Researcher: The starting design is a nanobody against HpxZ, an oxalurate catabolism protein from Actinoplanes.

The target sequence is: MEIDRPDVIAEVGAAFEAYERALVANDVEAILGFFAPRALRYGIADQQAGIEEQAEWRLAQGGLPPGRRLKDTDIQAYGVSTAIVTTLFGYPGSDVLGRQSQTWVRLPEGWRIVHAHVSEPSA

The nanobody sequence is: DVQLVESGGGVVQPGGSLRLSCVASGYTISTNVNGWYRQAPGKEREKVAHIFTDGSTDYADSAKGRFTISRDESKNTVYLQMNSLRPEDTAAYYCRAFLLKELRSYWGQGTLVTVSS

Backbone model:
Amino acid sequence: MEIDRPDVIAEVGAAFEAYERALVANDVEAILGFFAPRALRYGIADQQAGIEEQAEWRLAQGGLPPGRRLKDTDIQAYGVSTAIVTTLFGYPGSDVLGRQSQTWVRLPEGWRIVHAHVSEPSA
Amino acid sequence: DVQLVESGGGVVQPGGSLRLSCVASGYTISTNVNGWYRQAPGKEREKVAHIFTDGSTDYADSAKGRFTISRDESKNTVYLQMNSLRPEDTAAYYCRAFLLKELRSYWGQGTLVTVSS
């Protein structure tokens, strides 16, 4: 199994950037398209099992605050079809950095998030 | 004009089997999320099973190993095969569709399942 193949890193990186653009735009249909249909997401104070629950949650919560910035984004690729993307994220006016971890898998339709976890450290 | 019509409910003895059907119209089942929910008297409606666009499935703990969700795209129909039925499975069973392009749910009117000796 090759680790961190440059072409795999590039593919996942492009998918992650497109996902982040959809997230910032609060384009719910586009966001859901980056998830495997059954994907589990653990949020800071919420969770969604599958894209239906995620859609309902995102429509109820509205979009992210303005000024989201990422820090220390890292991609680890294991073989040609599995990758872990991690990043810190922050907003203006807060010293708290959130943590986002995602498992990406190459499916027939393209790279998809099969699991996501978002957390914040205790104040 | 999305419609979901459930059928196949009835009265069975413990250990028996039933197959519920949900005939869908006004949308394509394979490009959306479909599920079965149930509501027993005095209880909240609860998830029983989902079938997702890629054919993957998800089950409540109470249904695992006994119930199977499936679909027949040629008939635009979703099924719930219920085996090894128990009195606690007695409920009204509802078909649910979540349409991805609309980002909203539709429900059927329900079909009653009664499991008693």

How does it sit?

Modeller: The structures and binding effects are all computed, not measured, and may be mistaken. Numbering runs sequentially along each chain, without an antibody scheme. The binder's CDR2 rests against target loop residues Pro37, Arg38 and Gly50 and reaches Glu52. CDR1 touches the target's Ile51, while CDR3 lies across a helical surface that mixes acidic Glu29, Glu52 and Glu56 with nonpolar Val28, Ile51, Ala55 and Leu59.

Researcher: In CDR3, Leu103 rests on the target's Val28 and Leu59. Could Leu103 to Lys cost the binder some of its grip?

Modeller: Yes, the predicted grip loosens. No reliable pose emerges, but a charged amine is probably a poor partner for those two nonpolar side chains.

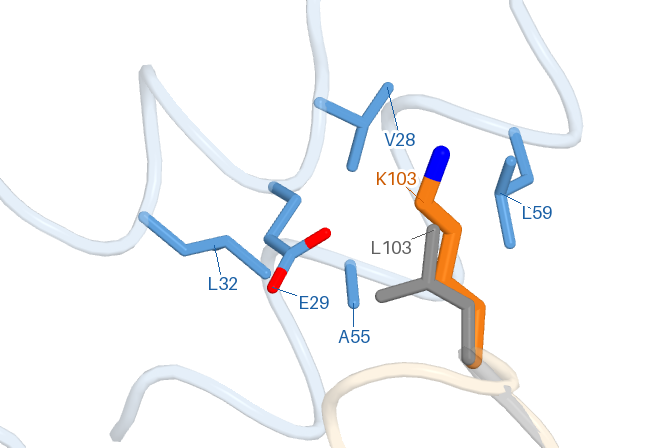
Leu103 to Lys (old side chain gray, new orange) is overlaid on the earlier pose near target Val28 and Leu59 (blue). Only one of the repeated predictions is pictured each time, with dashes for its possible hydrogen bonds; the description keeps to bonds found in a majority of the models.

Researcher: Phe52 in CDR2 covers the target's Pro37, Arg38 and Gly50. Does the Phe52 to Leu variant bind more tightly than the running best, still the starting design?

Modeller: No, it is predicted to bind far less tightly, and its placement is uncertain. Leucine is hydrophobic too, but may lack the flat face needed to lie against proline and glycine.

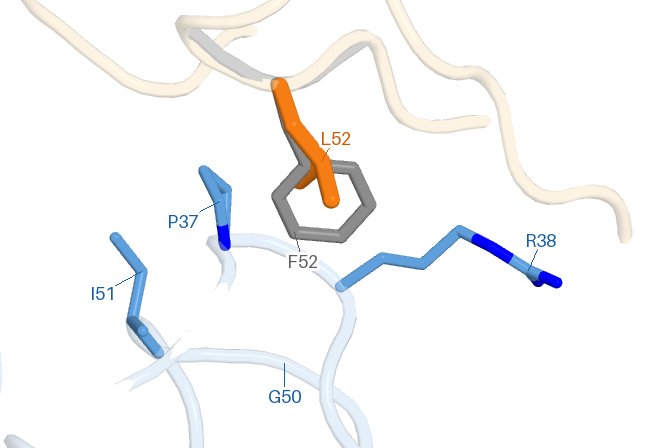
Phe52 to Leu is overlaid on the earlier pose by target Pro37, Arg38 and Gly50.

Researcher: Arg104 in CDR3 has no lasting contact with the target. Does Arg104 to Lys reduce binding?

Modeller: No, predicted binding holds. Lysine keeps the charge and also stays clear of the target. The binder's Ser56 now leans on target Arg38, without evident benefit, so Arg104 stays.

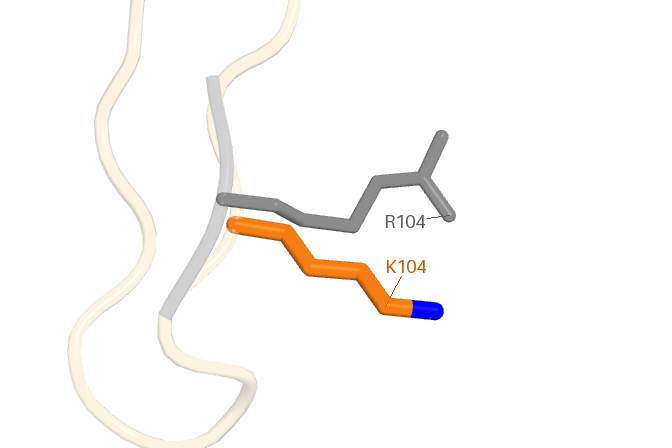
Arg104 to Lys is shown with no target residue close enough to draw.

Researcher: Ser105 in CDR3 only grazes the target's Glu52 and Glu56. State how Ser105 to Arg alters the interaction.

Modeller: The predicted interaction is greatly diminished, with no dependable pose. Despite the complementary charge, arginine may be too bulky here, or may crowd the binder's Arg96, which already pairs with both glutamates.

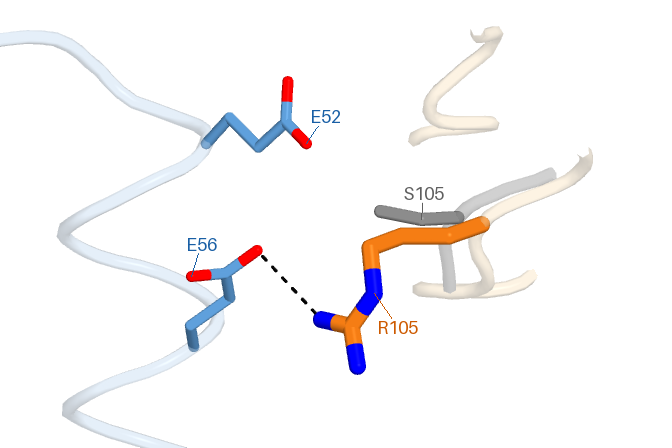
Ser105 to Arg is shown near target Glu52 and Glu56.

Researcher: Ser56 in CDR2 just brushes the target's Arg38. Claim: the Ser56 to Leu variant is a better binder than the running best. Agree or disagree?

Modeller: Disagree; it is predicted to bind far worse. There is no trustworthy pose to explain why, though a larger, greasy side chain may fit badly in this polar turn.

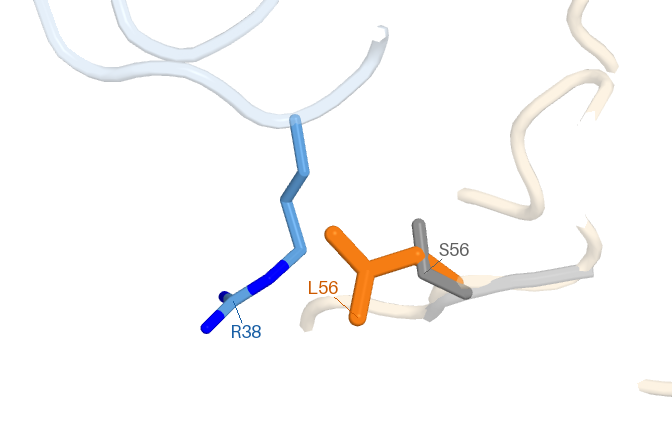
Ser56 to Leu is overlaid on the earlier pose beside target Arg38.

Researcher: Ile29 in CDR1 makes no consistent target contact. Does Ile29 to Val tend to improve or spoil binding?

Modeller: It seems to do neither in the predictions. Valine also stays off the target, so losing one carbon probably matters little. The starting design remains the running best.

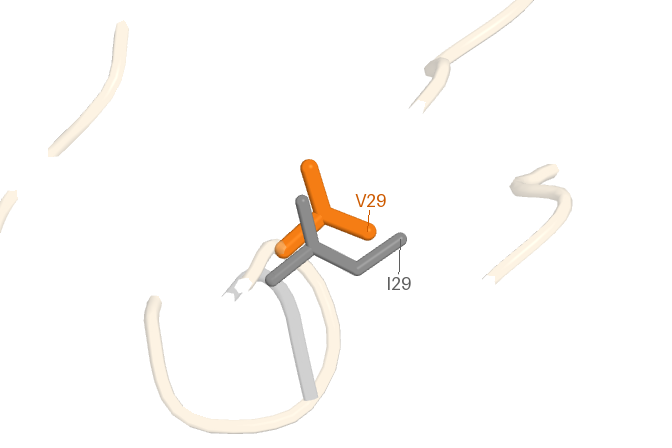
Ile29 to Val is shown with no target residue in range.

Researcher: Asp58 in CDR2 also lacks a steady contact. Could Asp58 to Asn cost the binder some grip?

Modeller: No, the predicted grip tightens greatly, making this the running best. Asn58 hydrogen-bonds to target Arg38, and Ser56 settles against that arginine. The binder's framework residue Lys47 gains a hydrogen bond to the target's Ala49 backbone and a salt bridge with Glu52, while Arg96 lets go of Glu52. Removing a negative charge near an acidic surface may help, perhaps by freeing Lys47 to engage it.

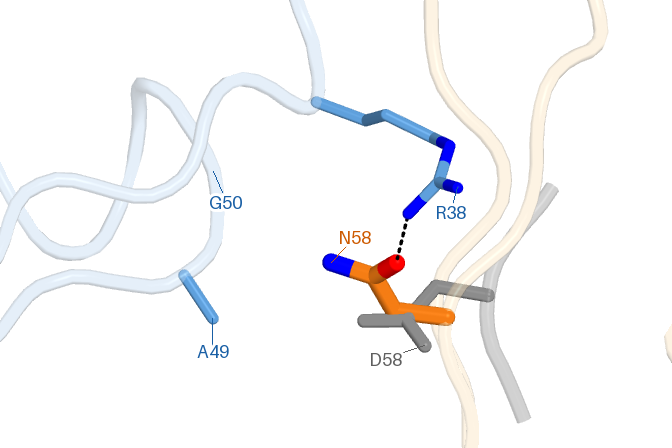
Asp58 to Asn is shown with target Arg38, Ala49 and Gly50.

Researcher: Phe98 in CDR3 presses against the target's Glu52 and Ala55. Does the Phe98 to Tyr variant bind more tightly than the running best?

Modeller: No, far less tightly by prediction, and it finds no convincing pose. The added hydroxyl may have neither room nor a hydrogen-bond partner against the helix.

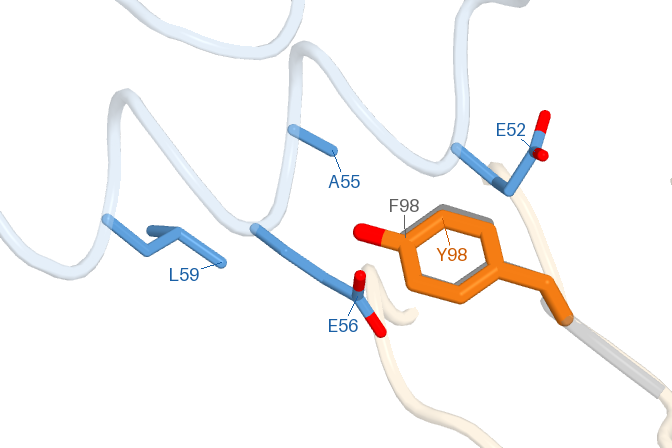
Phe98 to Tyr is overlaid on the earlier pose by target Glu52, Ala55 and Glu56.

Researcher: The binder's Phe52 now touches target Glu52 as well as Pro37, Arg38 and Gly50. Does Phe52 to Ser reduce binding?

Modeller: Yes, it sharply reduces predicted binding. The binder adopts another pose, with Ser52 hydrogen-bonded to target Glu56. That bond apparently cannot replace the surface the ring covered.

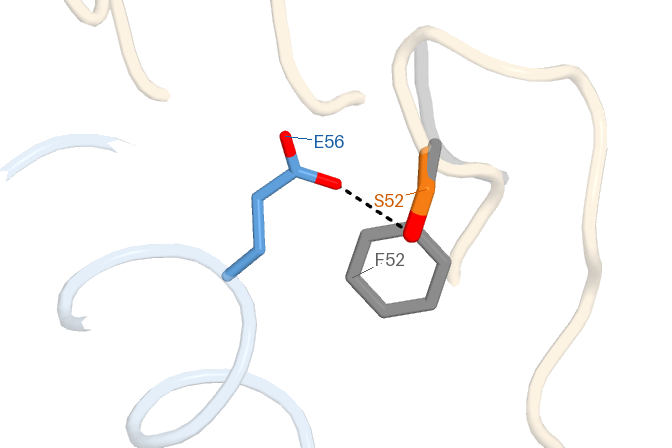
Phe52 to Ser is shown near target Glu56, with the old binder laid onto the variant's pose.

Researcher: Lys101 in CDR3 forms a salt bridge with the target's Glu29. State how Lys101 to Glu alters the interaction.

Modeller: The modelled interaction is diminished. The binder shifts, leaving Glu101 only skimming target Glu52. Reversing the charge likely turns attraction to Glu29 into repulsion.

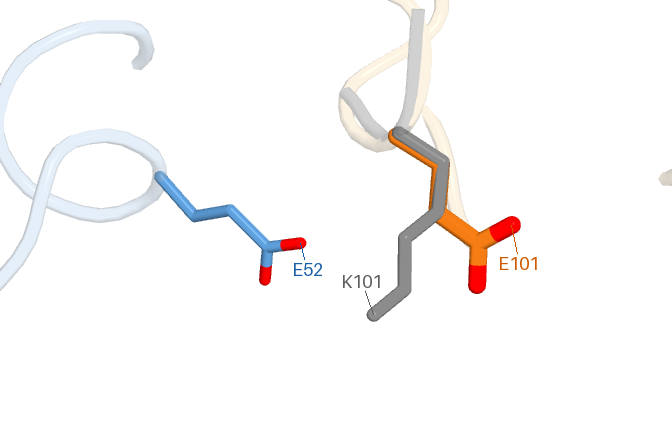
Lys101 to Glu is shown near target Glu52, with the old binder laid onto the variant's pose.

Researcher: Take the binder's Phe52 again, on target Pro37, Arg38, Gly50 and Glu52. Claim: the Phe52 to Tyr variant beats the running best. Agree or disagree?

Modeller: Agree, it is predicted to bind better, and it becomes the running best, with Asn58 retained. Tyr52 keeps the ring's contacts, reaches target Ile51 and hydrogen-bonds to target Glu52. Asn58 adds a bond to the Arg38 backbone, and Arg96 again rests on Glu52. The hydroxyl seems useful here because a carboxylate lies within reach.

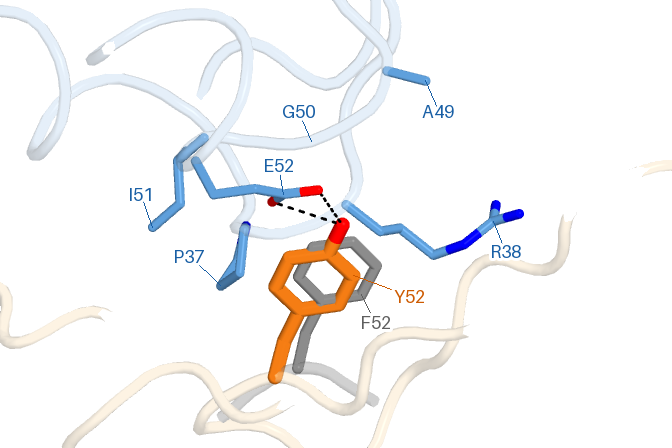
Phe52 to Tyr is shown with target Pro37, Arg38, Gly50, Ile51 and Glu52.

Researcher: The binder's Leu103 now lies against target Val28, Glu29 and Leu59. Does Leu103 to Ile tend to improve or spoil binding?

Modeller: It tends to spoil predicted binding badly. Ile103 keeps only Glu29, and Asn58 loses its bond to the Arg38 backbone. Isoleucine branches closer to the main chain, which may keep it from reaching Val28 and Leu59. Taken with the lysine result, this suggests that both shape and hydrophobicity matter.

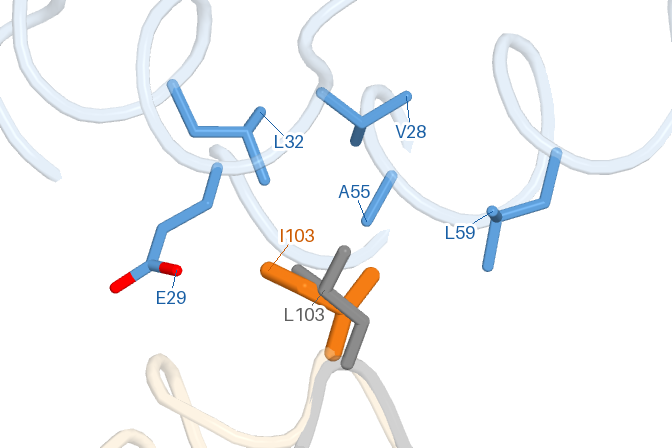
Leu103 to Ile is shown with target Val28, Glu29 and Leu59.

Researcher: Leu100 in CDR3 sits against the target's Ile51. Could Leu100 to Tyr cost the binder some grip?

Modeller: Yes, the computed grip loosens. Tyr100 still touches Ile51, but Asn58's bond to the Arg38 backbone disappears. The larger ring may nudge the binder, though the local contacts don't explain the loss.

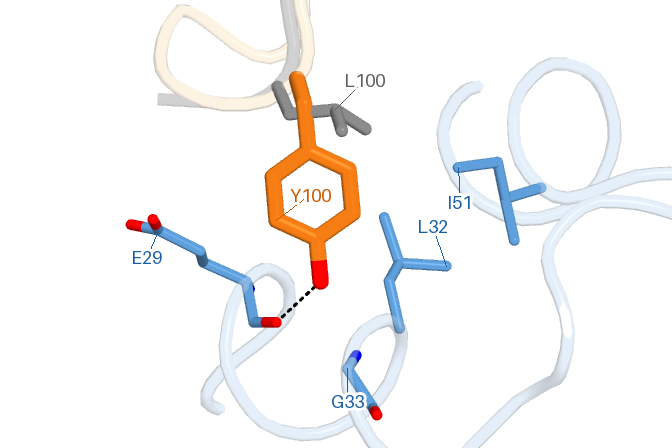
Leu100 to Tyr is shown with target Glu29, Leu32 and Ile51.

Researcher: His50 in CDR2 leans on the target's Glu52 and hydrogen-bonds to it. Does the His50 to Ser variant bind more tightly than the running best?

Modeller: Yes, it is predicted to bind more tightly, and it takes over as the running best, keeping Asn58 and Tyr52. Ser50 preserves the hydrogen bond without pressing on Glu52. A smaller donor may ease crowding around that glutamate, which also meets the binder's Lys47, Tyr52, Arg96 and Phe98.

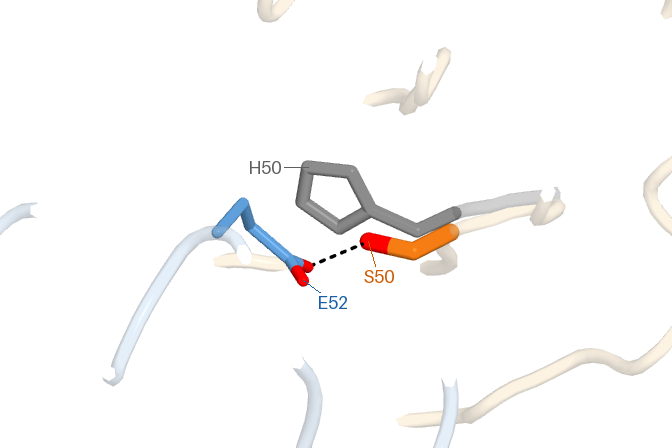
His50 to Ser is shown beside target Glu52.

Researcher: Val33 in CDR1 touches the target's Ile51 and Glu52. Does Val33 to Thr reduce binding?

Modeller: No, modelled binding holds. Thr33 keeps Glu52, but it, Tyr52 and Leu100 all lose Ile51. Phe98 picks up Ile51, and Leu100 moves onto target Glu29 and Leu32. These exchanges appear to cancel, and Val33 stays.

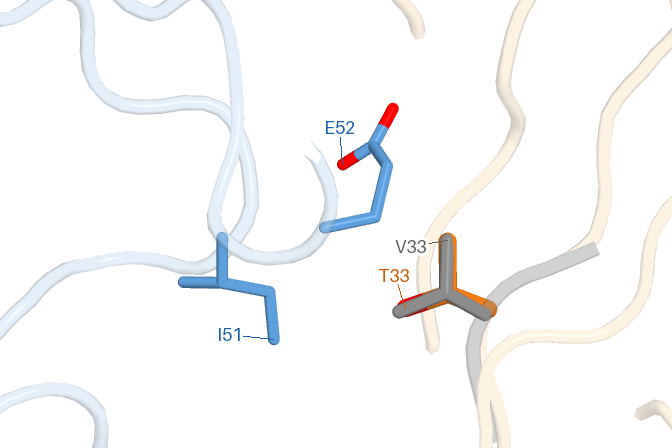
Val33 to Thr is shown with target Ile51 and Glu52.

Researcher: The binder's Tyr52 spans target Pro37, Arg38, Gly50 and Ile51 and hydrogen-bonds to Glu52. State how Tyr52 to Asn alters the interaction.

Modeller: The predicted interaction is much diminished. The pose changes, and Asn52 scarcely reaches target Glu52. As with leucine and serine, the missing aromatic ring is the likely cause.

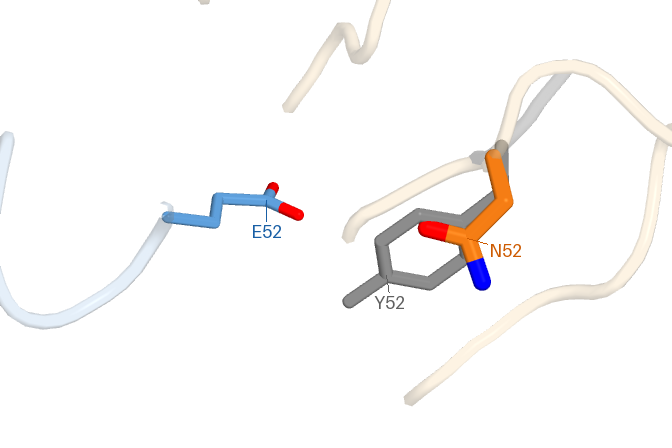
Tyr52 to Asn is shown near target Glu52, with the old binder laid onto the variant's pose.

Researcher: Arg96 in CDR3 rests on the target's Glu52 and forms a salt bridge with Glu56. Claim: the Arg96 to Met variant is a better binder than the running best. Agree or disagree?

Modeller: Disagree; it is predicted to be about equal, so Arg96 stays. Met96 loses the salt bridge and only brushes Glu52, while Leu103 gains contact with target Glu29. The bridge may contribute little overall, since pairing charges also means stripping water from them.

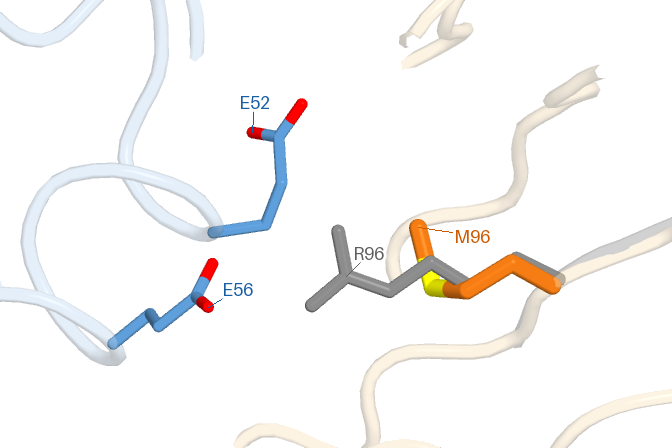
Arg96 to Met is shown with target Glu52 and Glu56.

Researcher: Which design comes out best overall?

Modeller: The one carrying Asp58 to Asn, Phe52 to Tyr and His50 to Ser, all in CDR2. It is predicted to bind far better than the start, with a confidently modelled interface.

Its sequence is: DVQLVESGGGVVQPGGSLRLSCVASGYTISTNVNGWYRQAPGKEREKVASIYTDGSTNYADSAKGRFTISRDESKNTVYLQMNSLRPEDTAAYYCRAFLLKELRSYWGQGTLVTVSS

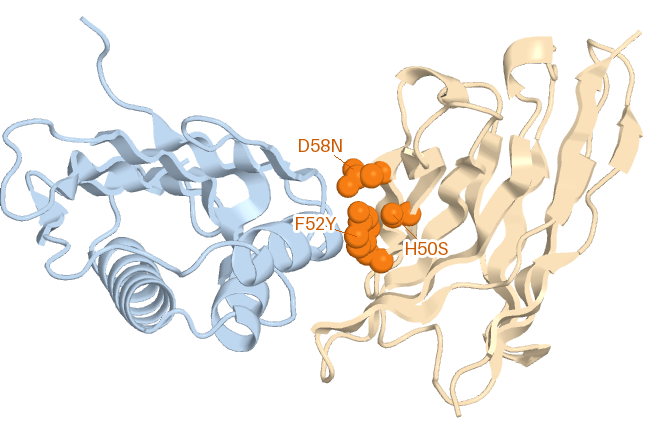
The final complex is shown with the target pale blue, the binder pale orange and the changed side chains as orange spheres.

Researcher: What does this target want from a binder?

Modeller: The predictions favor an aromatic ring at binder position 52, preferably tyrosine, covering target Pro37, Arg38 and Gly50 and bonding to Glu52. They favor a small hydrogen-bond donor at 50 and neutral asparagine at 58 facing Arg38, with Lys47 reaching target Glu52 and Glu53. In CDR3, they favor phenylalanine at 98 against Ala55, leucine at 100 on Ile51, a positive charge at 101 opposite Glu29, and leucine at 103 on Val28 and Leu59. Binder positions 29, 33, 96 and 104 tolerate the substitutions tried.

The predictions argue against losing the ring at 52, negative charge at 58 or 101, added bulk at 56, 100 or 105, a hydroxyl on the ring at 98, and lysine or isoleucine at 103. Acidic as this surface is, they favor positive charge only where it fits.